# Nanobody substitutions against the short-chain dehydrogenase TIC 32

The target was the chloroplastic-like short-chain dehydrogenase TIC 32 from rosids, possibly a single domain of it.

Target sequence: EVTQGIDGTGFTAIVTGASSGIGAETTRVLALRGVHVIMAVRNVDAGRSVKEAILKELPSAKIDVMELDLSSMASVRKFVLDYQSSALPLNLLM

Starting nanobody, numbered sequentially like the target: QVQLQESGGGLVQSGGSLRLSCAASRNISSFLLMGWYRQAPGNQRELVASIFPSGYTNYVDSVKGRFTISRDIAENTVYLQMNSLNPEDTAVYYCKGFEISRSSSYTYWGKGTQVTVSS

All structures and binding outcomes described here were computed rather than measured.

## 1. Ser105→Ala

The first design made the substitution Ser105→Ala in CDR3 and came out far behind the starting nanobody in the prediction. The serine had hydrogen-bonded to target Asp82, which alanine only grazed. The nanobody also shifted, with its Leu33 and Phe52 losing their packing against target Ser86. The hydroxyl probably helped hold the loop in register. The starting sequence remained the template, the best design so far.

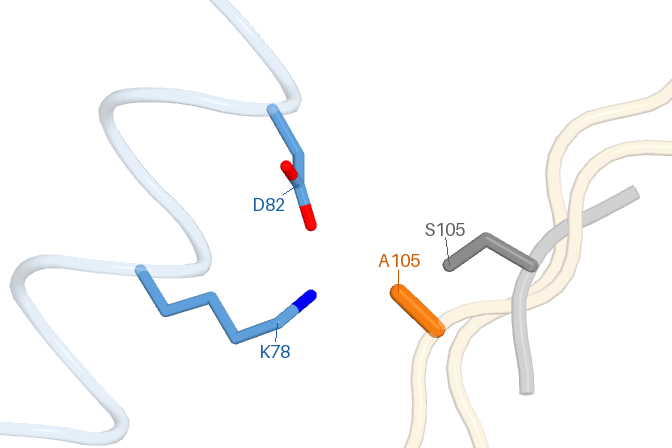
Ser105→Ala, with the old side chain in gray, the new one in orange, and target Lys78 and Asp82 in blue. The close-ups each come from a single predicted structure, whose polar contacts are dashed; the discussion ignores those that don't recur across predictions.

## 2. Ser105→Glu

Ser105→Glu was predicted to destabilize the complex severely. No reliable binding orientation emerged, so there were no new contacts to inspect. Replacing a small hydrogen-bonding partner of target Asp82 with a second carboxylate would plausibly cause repulsion.

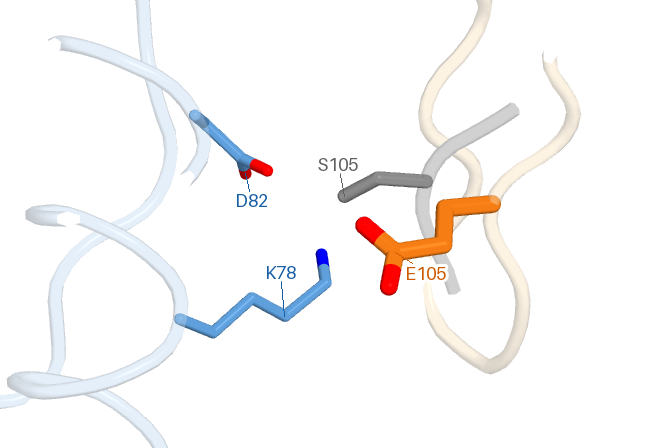
Ser105→Glu, with target Lys78 and Asp82.

## 3. Phe52→Tyr, Pro53→Lys, Ser101→Thr and Ser104→Gly

Combining Phe52→Tyr and Pro53→Lys in CDR2 with Ser101→Thr and Ser104→Gly in CDR3 left the design far behind in the prediction. Tyr52 kept the packing against target Leu88, reached His36 and hydrogen-bonded to the Ser86 backbone. Lys53, like the proline, only brushed target Asp64.

In CDR3, positions 101 and 104 lost their backbone hydrogen bonds to target Lys78, and Arg102 lost its salt bridge to target Glu67. That suggested a loosened loop, although no single substitution could be blamed.

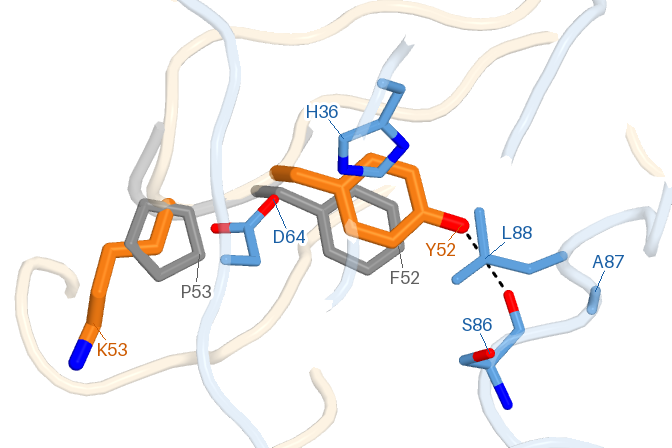
Phe52→Tyr and Pro53→Lys, with target His36, Asp64, Ser86, Ala87 and Leu88.

## 4. Leu33→Ser

Leu33→Ser, in CDR1, was predicted to stabilize the complex. Leucine had packed against target Ser86, whereas serine hardly reached it. Elsewhere, framework Leu47 gained contact with target Ala87, and nanobody Tyr56 formed a hydrogen bond to target Thr12. The smaller side chain may have let the surrounding surfaces settle together. This design became the template.

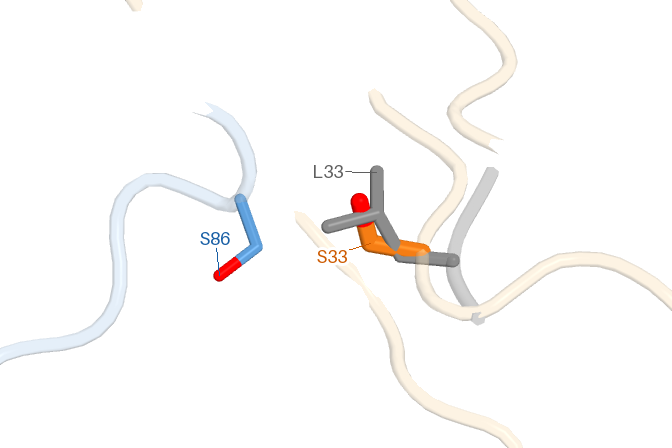
Leu33→Ser beside target Ser86.

## 5. Ser54→Ala and Tyr56→Trp

With Ser54→Ala and Tyr56→Trp in CDR2, the design fell far behind the new template in the prediction. Ala54 preserved the packing against target Lys62 and Ile63 and the backbone hydrogen bond to Asp64, but lost the bond that the hydroxyl had made to that aspartate. Trp56 stayed against target His36 while giving up Leu88 and the hydrogen bond to Thr12. Either substitution could have been costly.

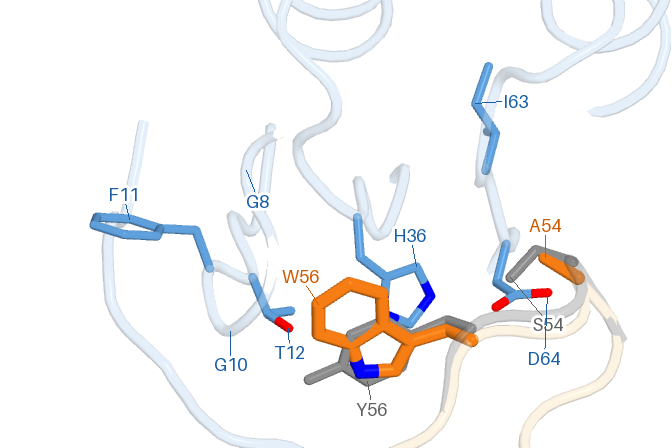
Tyr56→Trp and Ser54→Ala, with target residues including Thr12, His36, Ile63 and Asp64.

## 6. Asn58→Leu and Phe98→Leu

Asn58→Leu in CDR2 and Phe98→Leu in CDR3 together came out ahead in the prediction. Position 58 exchanged a hydrogen bond to the backbone of target Ala87 for packing against Leu88 and Pro89, a nonpolar stretch of loop suited to leucine. Leu98 lay against target Ser85 and Ser86, as phenylalanine had, but no longer against the charged Asp82.

The recently gained contacts of nanobody Leu47 with target Ala87 and Tyr56 with target Thr12 disappeared, so neither seemed essential. The contributions of the two new leucines could not be separated, and both joined Ser33 in the template.

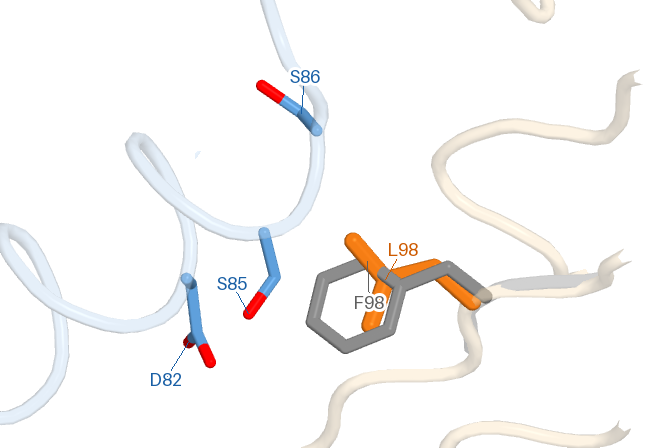
Phe98→Leu, with target Asp82, Ser85 and Ser86.

## 7. Ser54→Arg, Thr57→Ser, Ile100→Thr and Ser103→Asp

The set Ser54→Arg, Thr57→Ser, Ile100→Thr and Ser103→Asp was predicted to destabilize the complex greatly, and the nanobody could not be placed with confidence. In the template, Thr57 and Ser103 made little or no contact, but Ser54 fitted against the target strand at Lys62 to Asp64, and Ile100 rested on target Met66 and Asp82. Crowding by arginine and a loss of nonpolar surface at position 100 were both plausible causes.

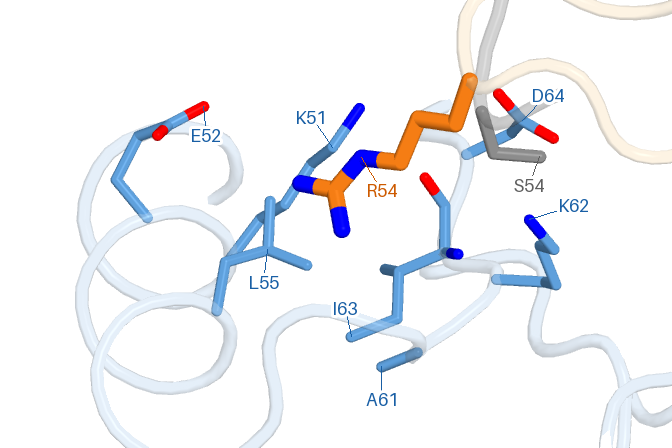
Ser54→Arg laid onto the template's pose, with target residues including Lys62, Ile63 and Asp64.

## 8. Phe52→Tyr, Pro53→Leu, Ile100→Thr and Ser104→Gly

A design carrying Phe52→Tyr, Pro53→Leu, Ile100→Thr and Ser104→Gly came out far behind in the prediction. The nanobody moved to a different patch. Position 52 left target Ser86 and Leu88 for Arg28 and Glu57, Leu53 met target Glu25, and position 100 left target Met66 and Asp82 for Ala24 and Val50. Gly104 made only glancing contacts. The move probably reflected a poorer fit at the original site, without revealing which substitution caused it.

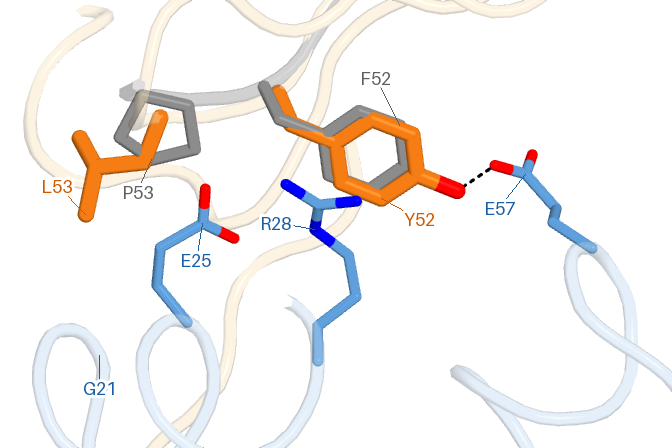
Phe52→Tyr and Pro53→Leu, with the template laid onto the new pose beside target Gly21, Glu25, Arg28 and Glu57.

## 9. Ser54→Gly and Leu98→Phe

Pairing Ser54→Gly with the reversion Leu98→Phe was predicted to destabilize the complex sharply, and gave no dependable pose. Earlier templates had accommodated Phe98 against target Ser85 and Ser86, so suspicion fell more on glycine, which removed the hydroxyl bound to target Asp64 and could have made CDR2 more flexible. It was not tested alone, however.

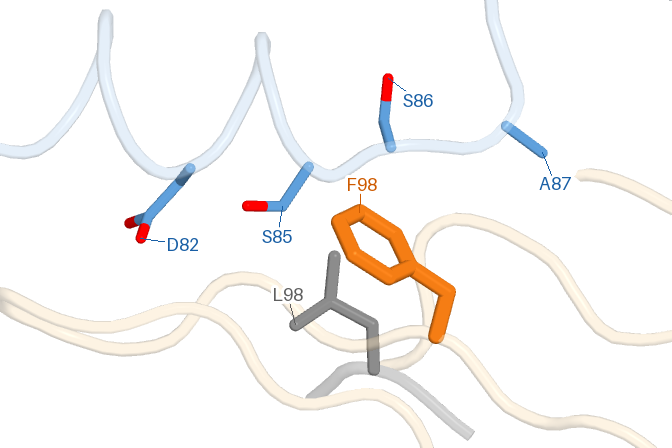
Leu98→Phe, with target Asp82, Ser85, Ser86 and Ala87.

## 10. Ser101→Arg

Ser101→Arg in CDR3 came out about level with the template in the prediction. Both residues made a backbone hydrogen bond to target Lys78, which probably explained why so different a side chain mattered so little. The template kept its serine.

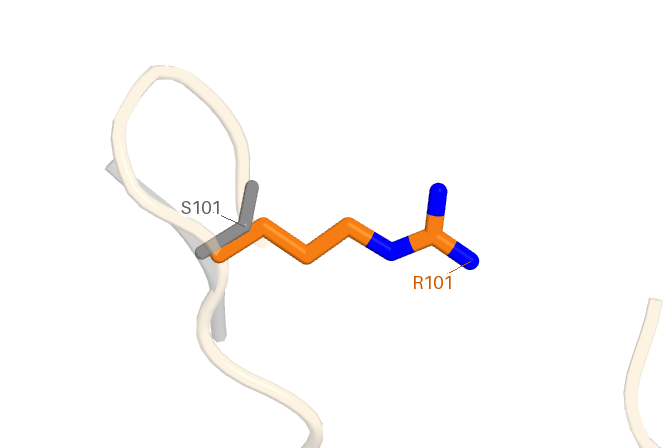
Ser101→Arg, with no target residue near enough to be drawn.

## 11. Thr57→Asp, Leu98→Asp, Ser103→Asp and Ser104→Gly

The prediction put the combination of Thr57→Asp, Leu98→Asp, Ser103→Asp and Ser104→Gly far behind. No trustworthy arrangement of the complex was found. Of the replaced residues, only Leu98 had made substantial contact, against target Ser85 and Ser86. An aspartate there would be costly to bury and might be repelled by nearby target Asp82, though the other changes could have contributed.

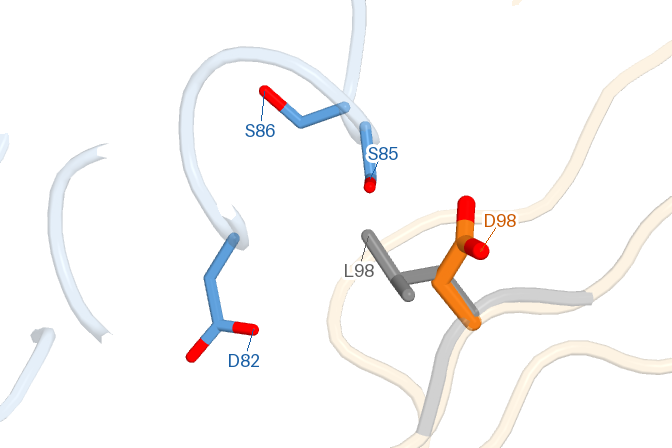
Leu98→Asp laid onto the template's pose, with target Asp82, Ser85 and Ser86.

## 12. Tyr56→Asp, Thr57→His, Arg102→Tyr and Ser103→Gln

Together, Tyr56→Asp, Thr57→His, Arg102→Tyr and Ser103→Gln were predicted to destabilize the complex substantially. Asp56 stayed against target His36 and Lys62 and hydrogen-bonded to the histidine, but lost target Leu88, as did nanobody Leu58. Tyr102 still touched target Glu67 but could not replace arginine's salt bridge, while positions 57 and 103 remained peripheral. The missing aromatic packing and charge pair were the likeliest costs.

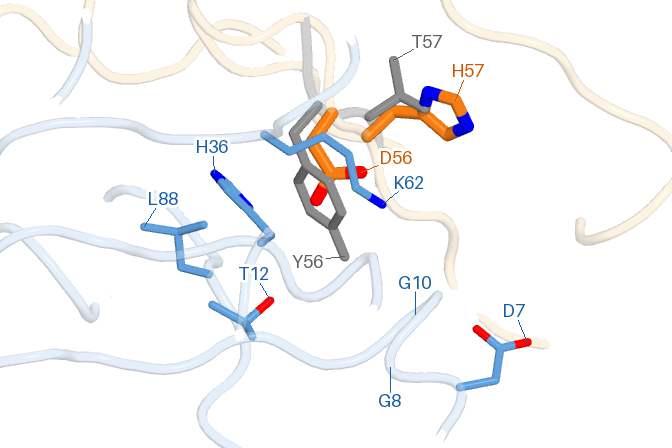
Tyr56→Asp and Thr57→His, with target residues including Thr12, His36, Lys62 and Leu88.

## 13. Thr57→Asp and Ser105→Asp

Thr57→Asp with Ser105→Asp finished far behind in the prediction. Position 57 had no consistent target contact before or after. Asp105 gained a salt bridge to target Lys78, but placed its negative charge beside Asp82, the serine's former hydrogen-bonding partner. That penalty appeared to outweigh the new bridge, in keeping with the glutamate result, although an effect of Asp57 could not be excluded.

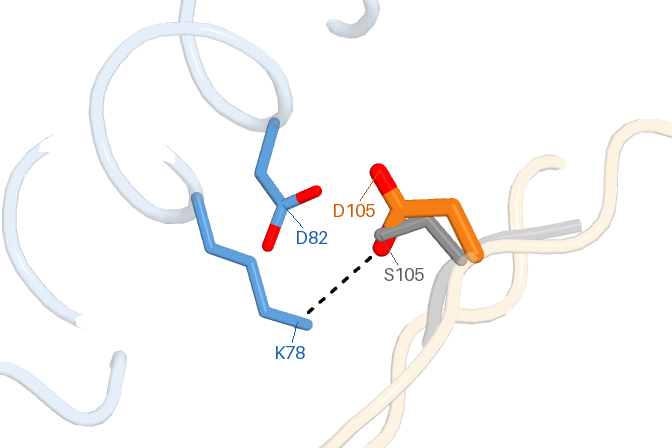
Ser105→Asp, with target Lys78 and Asp82.

## 14. Pro53→Asn and Ile100→Lys

Introducing Pro53→Asn and Ile100→Lys was predicted to destabilize the complex strongly. Asn53 only skimmed target Lys51 and Asp64. Lys100 gave up isoleucine's packing against target Met66 and Asp82, hydrogen-bonded to the Val65 backbone and approached the positively charged Arg48. Lost packing and charge repulsion offered a reasonable explanation, but the proline had been removed too.

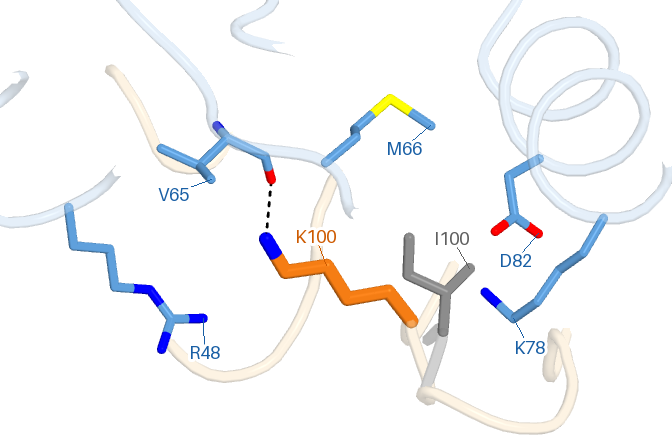
Ile100→Lys, with target Arg48, Val65, Met66, Lys78 and Asp82.

## 15. Pro53→Val and Leu98→Thr

The design with Pro53→Val and Leu98→Thr came out far behind in the prediction. Valine, like proline, scarcely touched target Asp64, while the shorter, more polar Thr98 lost the contacts with target Ser85 and Ser86. New packing of nanobody Leu32 against target Asp64 and Leu58 against target Ala87 did not compensate. Position 98 seemed to need more nonpolar reach, unless losing the proline was itself responsible.

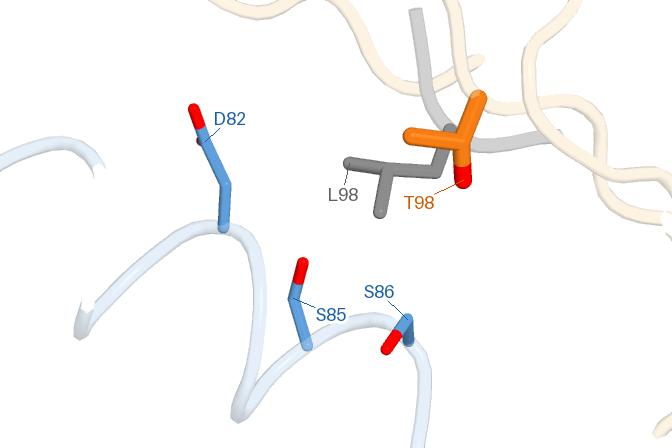
Leu98→Thr, with target Asp82, Ser85 and Ser86.

## 16. Phe52→Tyr, Pro53→Gln, Ile100→Val and Ser101→Arg

The combination of Phe52→Tyr, Pro53→Gln, Ile100→Val and Ser101→Arg was predicted to stabilize the complex, and it became the template. Tyr52 retained the packing against target Ser86 and Leu88 and added a hydrogen bond to the Ser86 backbone. Gln53 remained marginal, and Arg101 kept the backbone bond to target Lys78. Val100 held target Asp82 but lost Met66, and nanobody Leu58 lost target Leu88.

The tyrosine's hydrogen bond was the visible gain, but it could not be given the credit: Tyr52 was never tested alone and had also appeared in two designs that fell far behind.

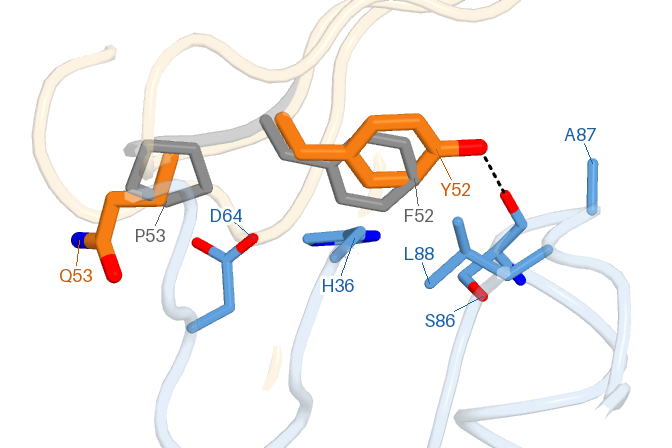
Phe52→Tyr and Pro53→Gln, with target His36, Asp64, Ser86, Ala87 and Leu88.

## What the predictions favored

Design 16 was the best overall, far ahead of the starting nanobody in the prediction and with a confidently modelled interface. It carried Leu33→Ser, Phe52→Tyr, Pro53→Gln, Asn58→Leu, Phe98→Leu, Ile100→Val and Ser101→Arg.

Final sequence: QVQLQESGGGLVQSGGSLRLSCAASRNISSFLSMGWYRQAPGNQRELVASIYQSGYTLYVDSVKGRFTISRDIAENTVYLQMNSLNPEDTAVYYCKGLEVRRSSSYTYWGKGTQVTVSS

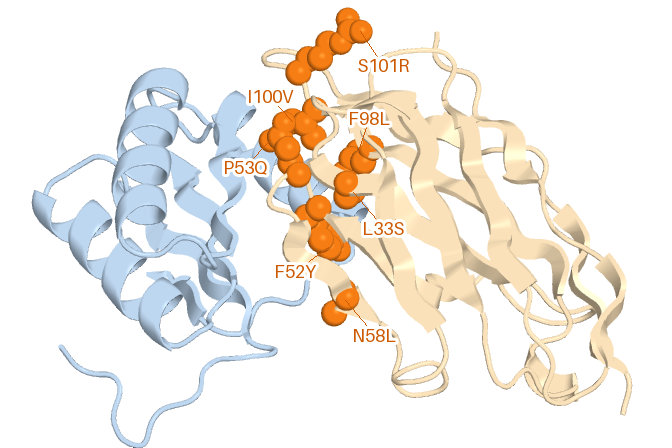
The final complex, with the target in pale blue, the nanobody in pale orange and the side chains that differ from the start as orange spheres.

In CDR2, the predictions favored aromatic residues at 52 and 56 around target Leu88, and serine at 54 to hydrogen-bond with target Asp64. Leucine at 58 was carried along, though its role remained uncertain. In CDR1, a small serine was preferred to leucine at 33.

In CDR3, they favored aliphatic residues at 98 and 100 against the target helix from Asp82 to Ser86, arginine at 102 opposite target Glu67, and serine at 105 to bond with target Lys78 and Asp82. Position 101 made a backbone contact and accepted serine or arginine. Nanobody Leu32, Leu47 and Lys96 contacted target Met66, Ala87 and Ser85, respectively, but were never varied.

The clearest thing to avoid was replacing Ser105 with alanine or an acid. On the less direct evidence of combined substitutions, the predictions also disfavored replacing Ser54, Tyr56 or Arg102, putting glycine at 104, and placing polar or charged side chains at 98 or 100.